Scientist: The surface this nanobody covers is a patch of loops and neighbouring strands on a butterfly lipocalin/cytosolic fatty-acid binding domain-containing protein.

The target sequence is: MYKNMVILFLFKIVQSQILQFGNCSNITTMDYFQIDKFLGKWYVIEQYPVWYEEDGHCAFKVFELCERRVRIQSGYVKDKIQYIVTVNSTYYSGDDAIFEIEKNNIDPVGVPLSVITTDYANYSLLYGCRVNENLQLKYMTAWILSRSLTLSPDILETAYRELNAIPDASSGYLQTVDHNESKCAYQWTAEIHAVNTSTND

The starting nanobody is: QLQLVETGGGLVKPGGSLRLSCVVSGFPVLIYIMAWVRQAPGKELEWVSSIFAAFDATYYEDSVKGRFTISTDNAKNTLYLQMSSLKPEDTAVYYCARNAMPGFPSKYWGQGTQVTVSS

Modelled complex:
């Protein structure tokens, strides 16, 4: 009985952070991905929970190309402070639509970001998964992004179908981001830059 | 009923070593980001080190790299900070925290343990 109760508690904790037992599924990314059309600002419409954004609002991402790296800025507002969290990624032009992220203090797992689909002008669906092989424990991430503060119901439904087509992923884990103007007000900005641990192994 | 209890602080000479412990109850340290933060007299809180044990990830503030080692004993649900080559600048109250990283306020931290490095 106690062993079974411990397992049930772990599943509940996993749902709040989207941790599951098992391996990551193979990911099919978008064909013919055009990074130059993808760059710039995207508002987060829905996402899997992000640990540092708990109780935050008005989330957005900015993708900037800096030489051979893509700088990813994640912004949100919490308690009238706008947080801007910067992580660098590696993107290889002509390869799969994947932003490789080394483990860092913001993303201690180093979950790669795969662009599942985008029309560049309206929405994007991003997904990531990384497994600890020894524990058979995987960490999953997902974002439905929009160029606007809202996204039409038809496009949302398309994004849900695309996400649900990925084994073990689910639109049911998504949390809606609140972009109400009153919650997006802030008095000052906190900038946070990830510290890499390239010496982890 | 979350509880984080730090122990292992004390007075030590420069160049000495200490091992801090944080016994955690109410949640498993394995699957949360755990951290050590410190506050020197008259200074702001400073992030020292973080670990995400489920993915073997450790991170250190530049001034403690090579001197401090963060670790967990997941069976005992305990977080450690092994400190060596201690300097007077390391004098502070050290806190165990959940979800603490540079620039992120933590809602879950312990009572702290005093570390004093003095001749």
């Amino acid at each position: 009985m106690y062993k079974n109760m411990v397992i049930l508690f772990l599943f509940k904790i996993v749902q709040s952070q989207i941790l599951q037992f098992g391996n990551c599924s193979n990911i099919t990314t978008m064909d013919y991905f055009q990074i130059d059309k993808f760059l710039g600002k995207w508002y987060v419409i829905e996402q899997y929970p992000v640990w540092y954004e708990e109780d935050g609002h008005c989330a957005f991402k900015v993708f900037e190309l800096c030489e051979r790296r893509v700088r990813i800025q994640s912004g949100y507002v919490k308690d009238k402070i706008q947080y801007i969290v910067t992580v660098n990624s590696t993107y290889y032009s002509g390869d799969d639509a994947i932003f490789e992220i080394e483990k860092n203090n913001i993303d201690p797992v180093g979950v790669p970001l795969s662009v599942i689909t985008t029309d560049y002008a309206n929405y994007s669906l991003l997904y990531g998964c990384r497994v600890n092989e020894n524990l058979q424990l995987k960490y999953m991430t997902a974002w439905i992004l929009s160029r606007s503060l809202t996204l039409s119901p038809d496009i949302l439904e398309t994004a849900y179908r695309e996400l649900n087509a990925i084994p073990d992923a689910s639109s049911g884990y998504l949390q809606t981001v609140d972009h109400n103007e009153s919650k997006c007000a802030y008095q000052w900005t906190a900038e946070i830059h990830a510290v890499n641990t390239s010496t982890n192994d | 009923q979350l509880q984080l209890v730090e122990t292992g602080g004390g007075l030590v000479k420069p160049g000495g070593s200490l091992r801090l412990s944080c016994v955690v109850s109410g949640f498993p340290v394995l699957i949360y980001i755990m951290a050590w933060v410190r506050q020197a007299p008259g200074k702001e809180l400073e992030w020292v080190s973080s670990i995400f044990a489920a993915f073997d990830a450790t991170y250190y503030e530049d001034s403690v790299k090579g001197r401090f080692t963060i670790s967990t004993d997941n069976a005992k649900n305990t977080l450690y900070l092994q400190m060596s080559s201690l300097k007077p600048e390391d004098t502070a109250v050290y806190y165990c925290a959940r979800n603490a990283m540079p620039g992120f306020p933590s809602k879950y931290w312990g009572q702290g343990t005093q570390v004093t490095v003095s001749s």

How should I read the comparisons?

Colleague: Structures and binding effects alike are computed, and none is tested by experiment. Each variant is compared with its parent, the best design so far. Numbering runs sequentially along each chain, with no antibody scheme.

Scientist: Binder A54, in CDR2, hydrogen-bonds through its backbone to target N132. True or false: A54→Y would cost some binding.

Colleague: True, much of the predicted binding is lost. The variant finds no reliable placement, perhaps because a ring cannot fit where the backbone approaches so closely. A54 stays.

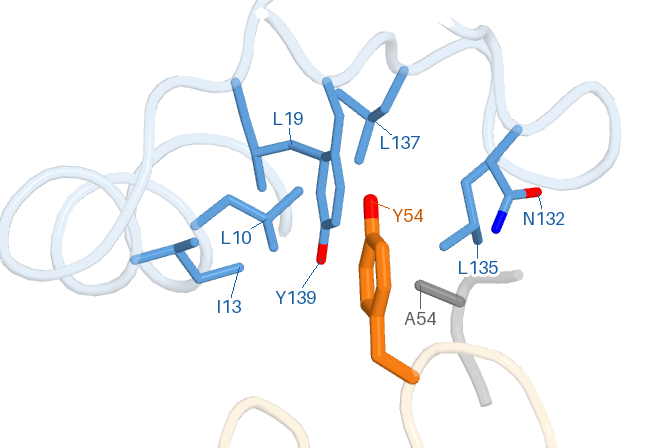
A54→Y near target N132, L135 and L137, with the old side chain gray, the new one orange and target residues blue. Throughout, dashed lines are the polar contacts of just the one model drawn; the text counts only contacts that most of the models share.

Scientist: In CDR3, N99 rests against target W51. Does N99→I render the binder less effective?

Colleague: Yes, far less effective in the prediction, with no dependable binding geometry. Branched, nonpolar isoleucine may disturb a loop shape that asparagine supports.

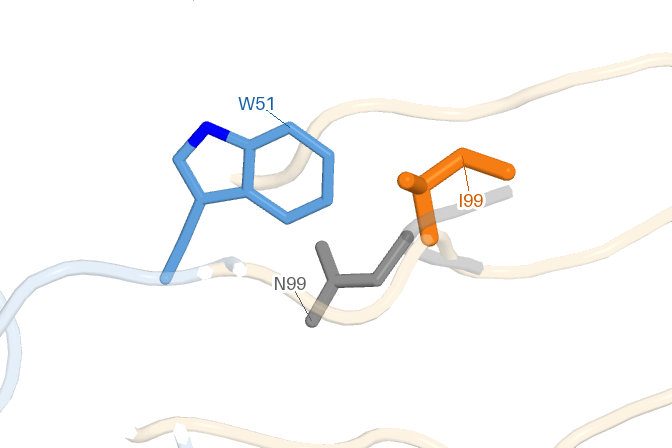
N99→I, laid onto the parent's pose beside target W51.

Scientist: Judge N99→M, a flexible side chain at that same W51 contact: does binding drop?

Colleague: Yes, predicted binding drops steeply, and the placement is again uncertain. Branching alone can't explain both results, so asparagine's polarity or compactness probably matters.

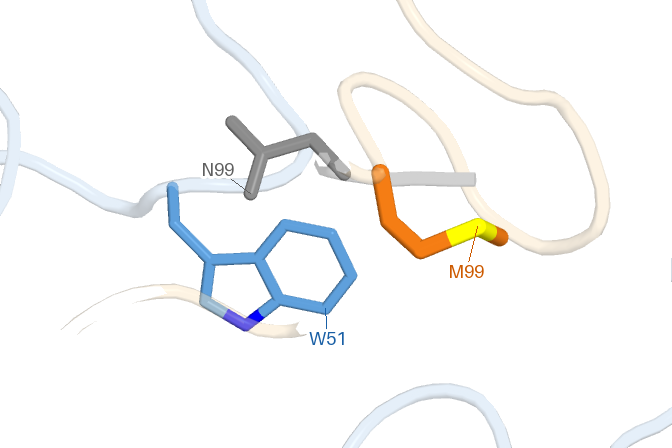
N99→M beside target W51.

Scientist: F55 in CDR2 nestles among target V109, R130, V131, N132 and Y139, its backbone bonding to K103. What's the verdict on F55→Q?

Colleague: Unfavourable, with much weaker modelled binding and no convincing complex. Glutamine probably cannot replace the ring's broad nonpolar surface.

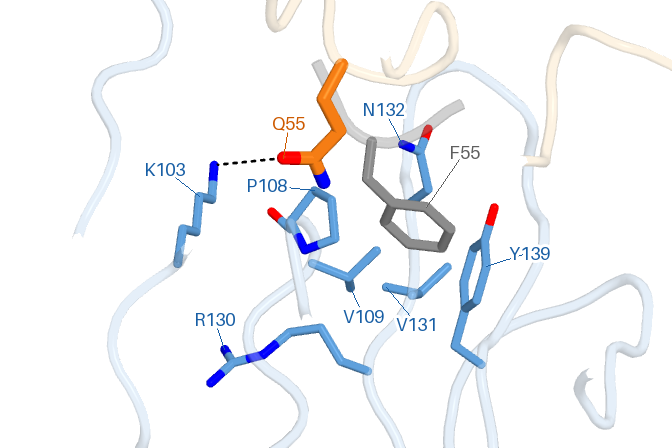
F55→Q among target V109, V131 and Y139.

Scientist: G103 in CDR3 only grazes target Y83 and I192. What verdict would you give G103→I?

Colleague: Unfavourable; predicted binding goes down. The new contacts are too uncertain to explain why. The starting design remains the parent.

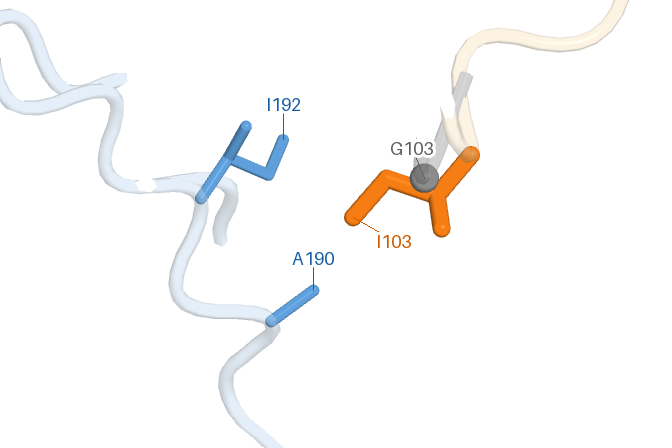
G103→I near target A190 and I192.

Scientist: A57 in CDR2 leans on target P108. True or false: A57→S would cost some binding.

Colleague: False; it gains predicted binding. Serine keeps that contact and adds a hydrogen bond to the P108 backbone, probably helping to anchor the loop with little extra bulk. This becomes the parent.

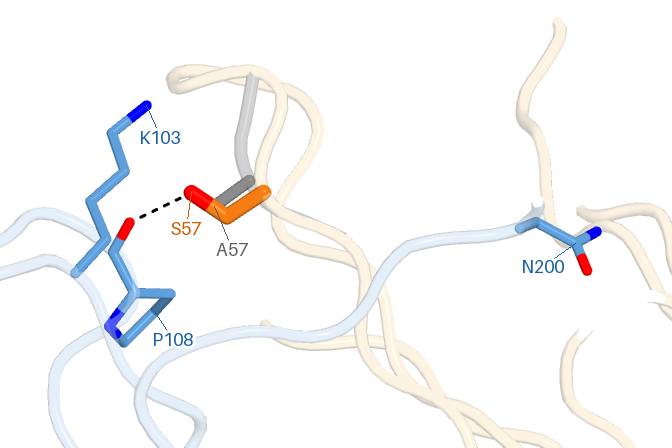
A57→S near target K103 and P108.

Scientist: Also in CDR2, F52 touches target P108 and V109, A53 has no lasting contact, and S57 holds its new bond. Does F52→N + A53→D + S57→A make the binder less effective?

Colleague: Yes, far less by prediction, and no clear pose emerges. Losing both aromatic packing and the serine bond could explain it, but the blame can't be divided.

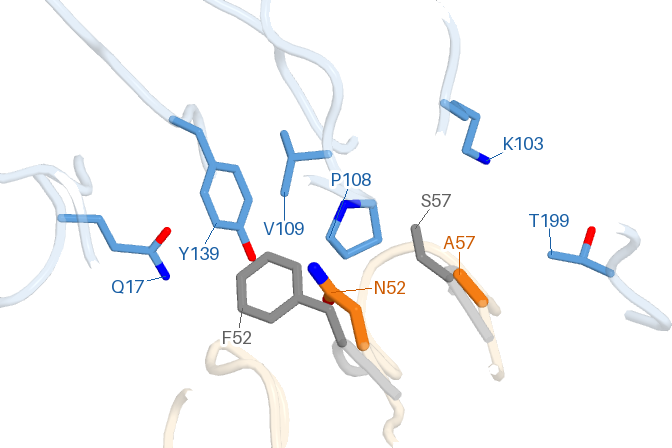
F52→N + S57→A near target P108, V109 and Y139.

Scientist: In this parent, CDR1's Y32 touches target V14, F55 sits by target V109 and Y139, and CDR3's K107 forms a salt bridge with target D55. Judge Y32→L + F55→E + K107→L: does binding drop?

Colleague: Yes, computed binding drops sharply, leaving no trustworthy arrangement. A charge in the ring's largely nonpolar site and the missing salt bridge are both plausible causes, neither isolated here.

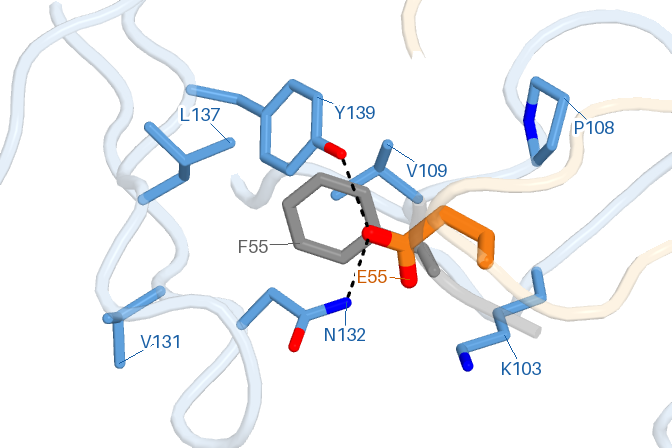
F55→E among target V109, V131 and Y139.

Scientist: Binder S57 touches target P108 and bonds to its backbone. What's the verdict on S57→T?

Colleague: Unfavourable, with weaker predicted binding. Both interactions survive, so the contacts don't explain it; the extra methyl may be awkward to accommodate.

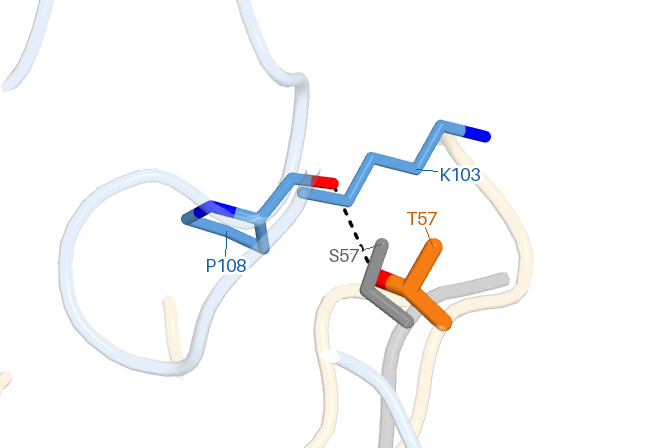
S57→T beside target K103 and P108.

Scientist: CDR1's I33 contacts target W51 and P108. In CDR2, F55 occupies its usual site, while Y59 lies along target N104, N105 and P108, bonding to the N104 backbone. What verdict would you give I33→V + F55→S + Y59→T?

Colleague: Unfavourable; expected binding goes far down, with no settled pose. All three side chains shrink, so together they probably give up too much packing.

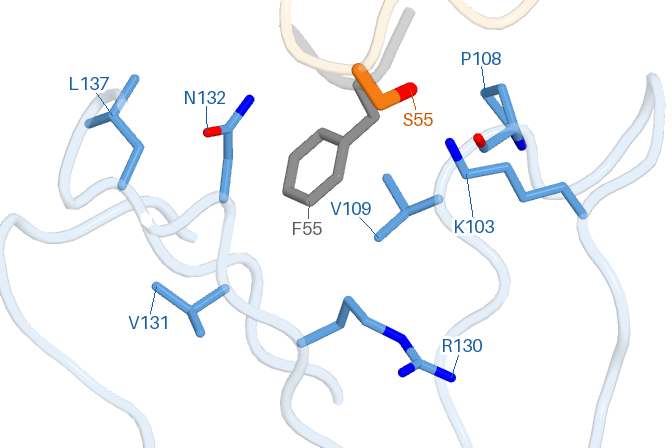
F55→S, laid onto the parent's pose near target V109, V131 and N132.

Scientist: Back to binder N99, against target W51. True or false: N99→D would cost some binding.

Colleague: True, predicted binding is lost. Aspartate only brushes W51. Since it is about asparagine's size, the neutral amide seems to be what suits this spot.

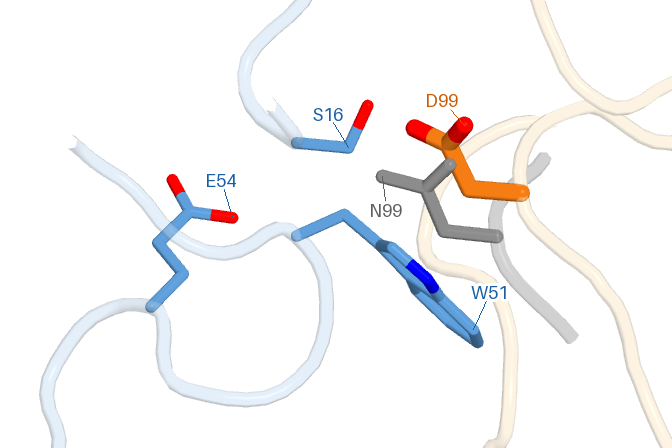
N99→D near target S16, W51 and E54.

Scientist: M101 in CDR3 presses against target W51 and N105. Does M101→Q render the binder less effective?

Colleague: Yes, less effective as modelled. Glutamine keeps W51 and bonds to the N105 backbone, while binder F55 loses target R130. The new bond apparently doesn't make up for methionine's nonpolar packing.

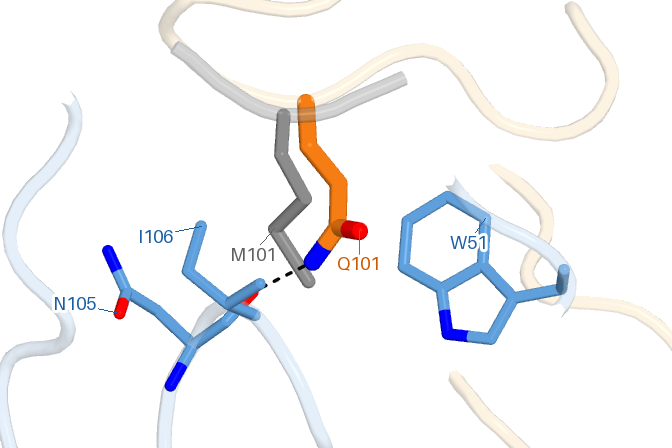
M101→Q beside target W51, N105 and I106.

Scientist: Judge S57→N, replacing the serine bonded to target P108: does binding drop?

Colleague: Yes, it is predicted to drop. Asparagine preserves serine's contacts, but binder Y59 no longer rests on P108, suggesting that the larger residue unsettles its neighbour.

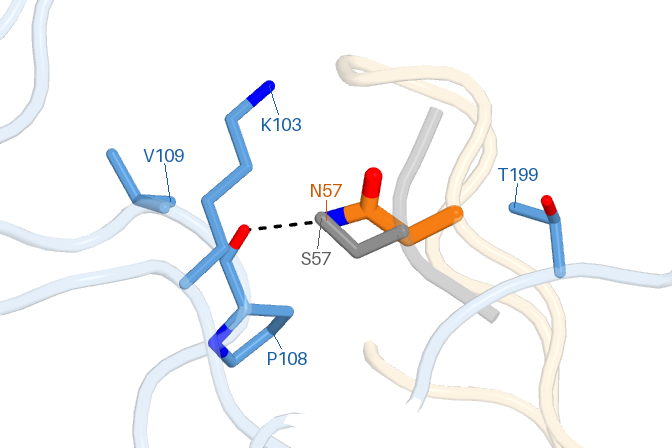
S57→N near target K103, P108 and V109.

Scientist: And the verdict on S57→D, at that same P108 contact?

Colleague: Unfavourable, with far weaker predicted binding. Aspartate forms a salt bridge with target K103 but abandons P108, and binder F55 loses its backbone bond to K103. The charge pair probably comes at the expense of the loop's fit. The parent still carries only A57→S.

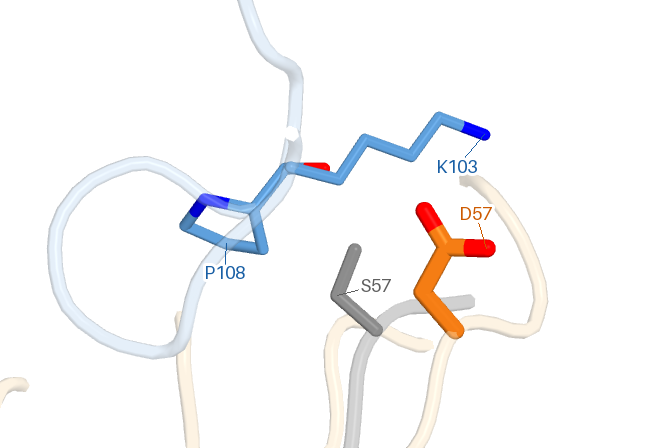
S57→D beside target K103 and P108.

Scientist: CDR1's I31 touches target L19 and bonds through its backbone to Q17. Binder I33 meets target W51 and P108, and binder G103 skims target Y83 and I192. What verdict would you give I31→F + I33→Y + G103→L?

Colleague: Favourable; predicted binding goes up, and all three carry forward. F31 keeps the Q17 bond and shifts onto target L137. Y33 retains its partners, adding contact with target N105 and a bond to its backbone. L103 settles against I192.

Elsewhere, framework W47 reaches target N105, binder Y59 bonds to the target's P108 backbone, and binder F55 gains target L19 but loses its K103 bond. Fuller packing probably helps, though no single mutation can take the credit.

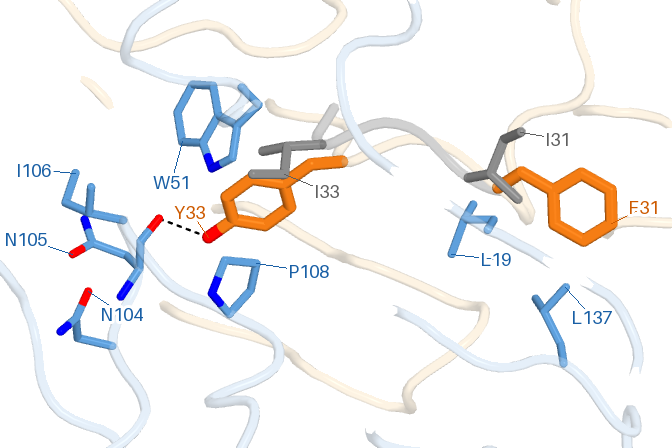
I31→F + I33→Y near target W51, N105, P108 and L137.

Scientist: P105 in CDR3 scarcely reaches target K78. True or false: P105→W would cost some binding.

Colleague: True, and the predicted loss is large. Tryptophan finds no stable partner, while binder F55 loses target L19 and binder F104 loses target I106. Proline may be holding CDR3 in shape, and it stays.

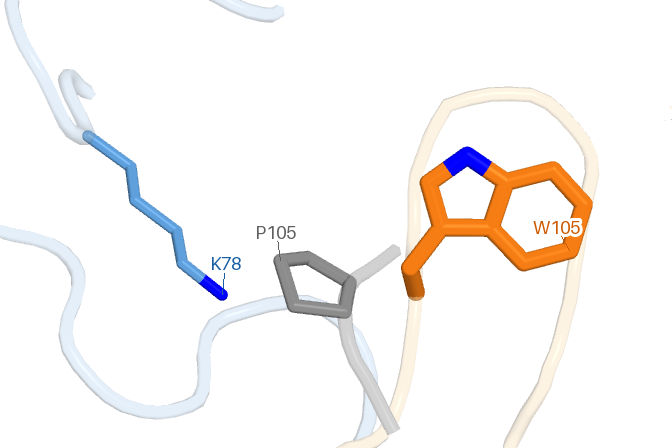
P105→W near target K78.

Scientist: Binder Y59 now lies against target N104, N105, P108 and T197, bonding to the N104 and P108 backbones. Does Y59→F render the binder less effective?

Colleague: No, it is predicted to be more effective, and the mutation is kept. Both bonds go, but the ring keeps its packing and adds target K103, which now hydrogen-bonds to binder S57 and the F55 backbone. Removing the hydroxyl may let CDR2 seat better.

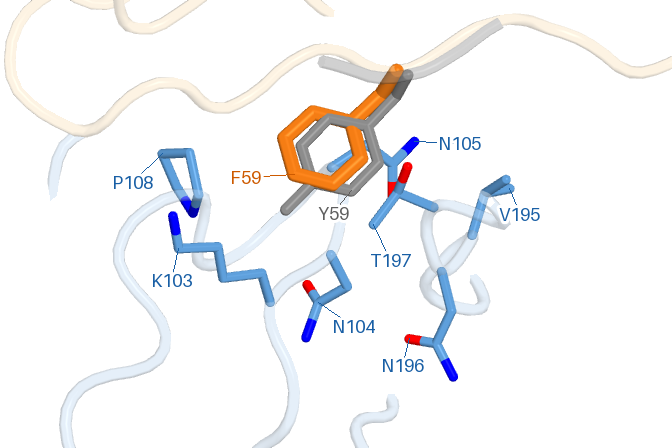
Y59→F among target K103, N104, N105, P108 and T197.

Scientist: Which design is best overall?

Colleague: The one carrying I31→F + I33→Y + A57→S + Y59→F + G103→L. Its predicted binding is far better than the starting design's, with moderate confidence in the modelled interface.

Its sequence is: QLQLVETGGGLVKPGGSLRLSCVVSGFPVLFYYMAWVRQAPGKELEWVSSIFAAFDSTFYEDSVKGRFTISTDNAKNTLYLQMSSLKPEDTAVYYCARNAMPLFPSKYWGQGTQVTVSS

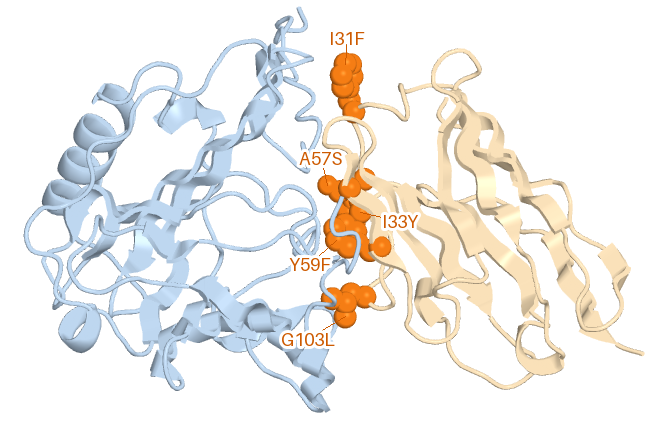
The final complex, target pale blue and binder pale orange, with side chains that differ from the start as orange spheres.

Scientist: So what does this target want from a binder?

Colleague: The predictions favour aromatic packing around the target loop from K103 to V109. CDR2 carries much of it, with phenylalanines at 52, 55 and 59, and F55 also reaching target V131 and Y139. Between them, small residues do best: alanine at 54 and serine at 57, whose hydroxyl meets the target's P108 backbone.

Against target W51, they favour neutral asparagine at binder 99 and methionine at 101. Binder F31, Y33 and L103 are supported only as a set, and isoleucine alone at 103 fares worse than glycine.

They argue against large rings at binder 54 or 105, polar replacements at 55 or 101, hydrophobic or acidic ones at 99, and going larger than serine at 57, especially with a negative charge. An added hydrogen bond or salt bridge seems to help only when the surrounding packing survives.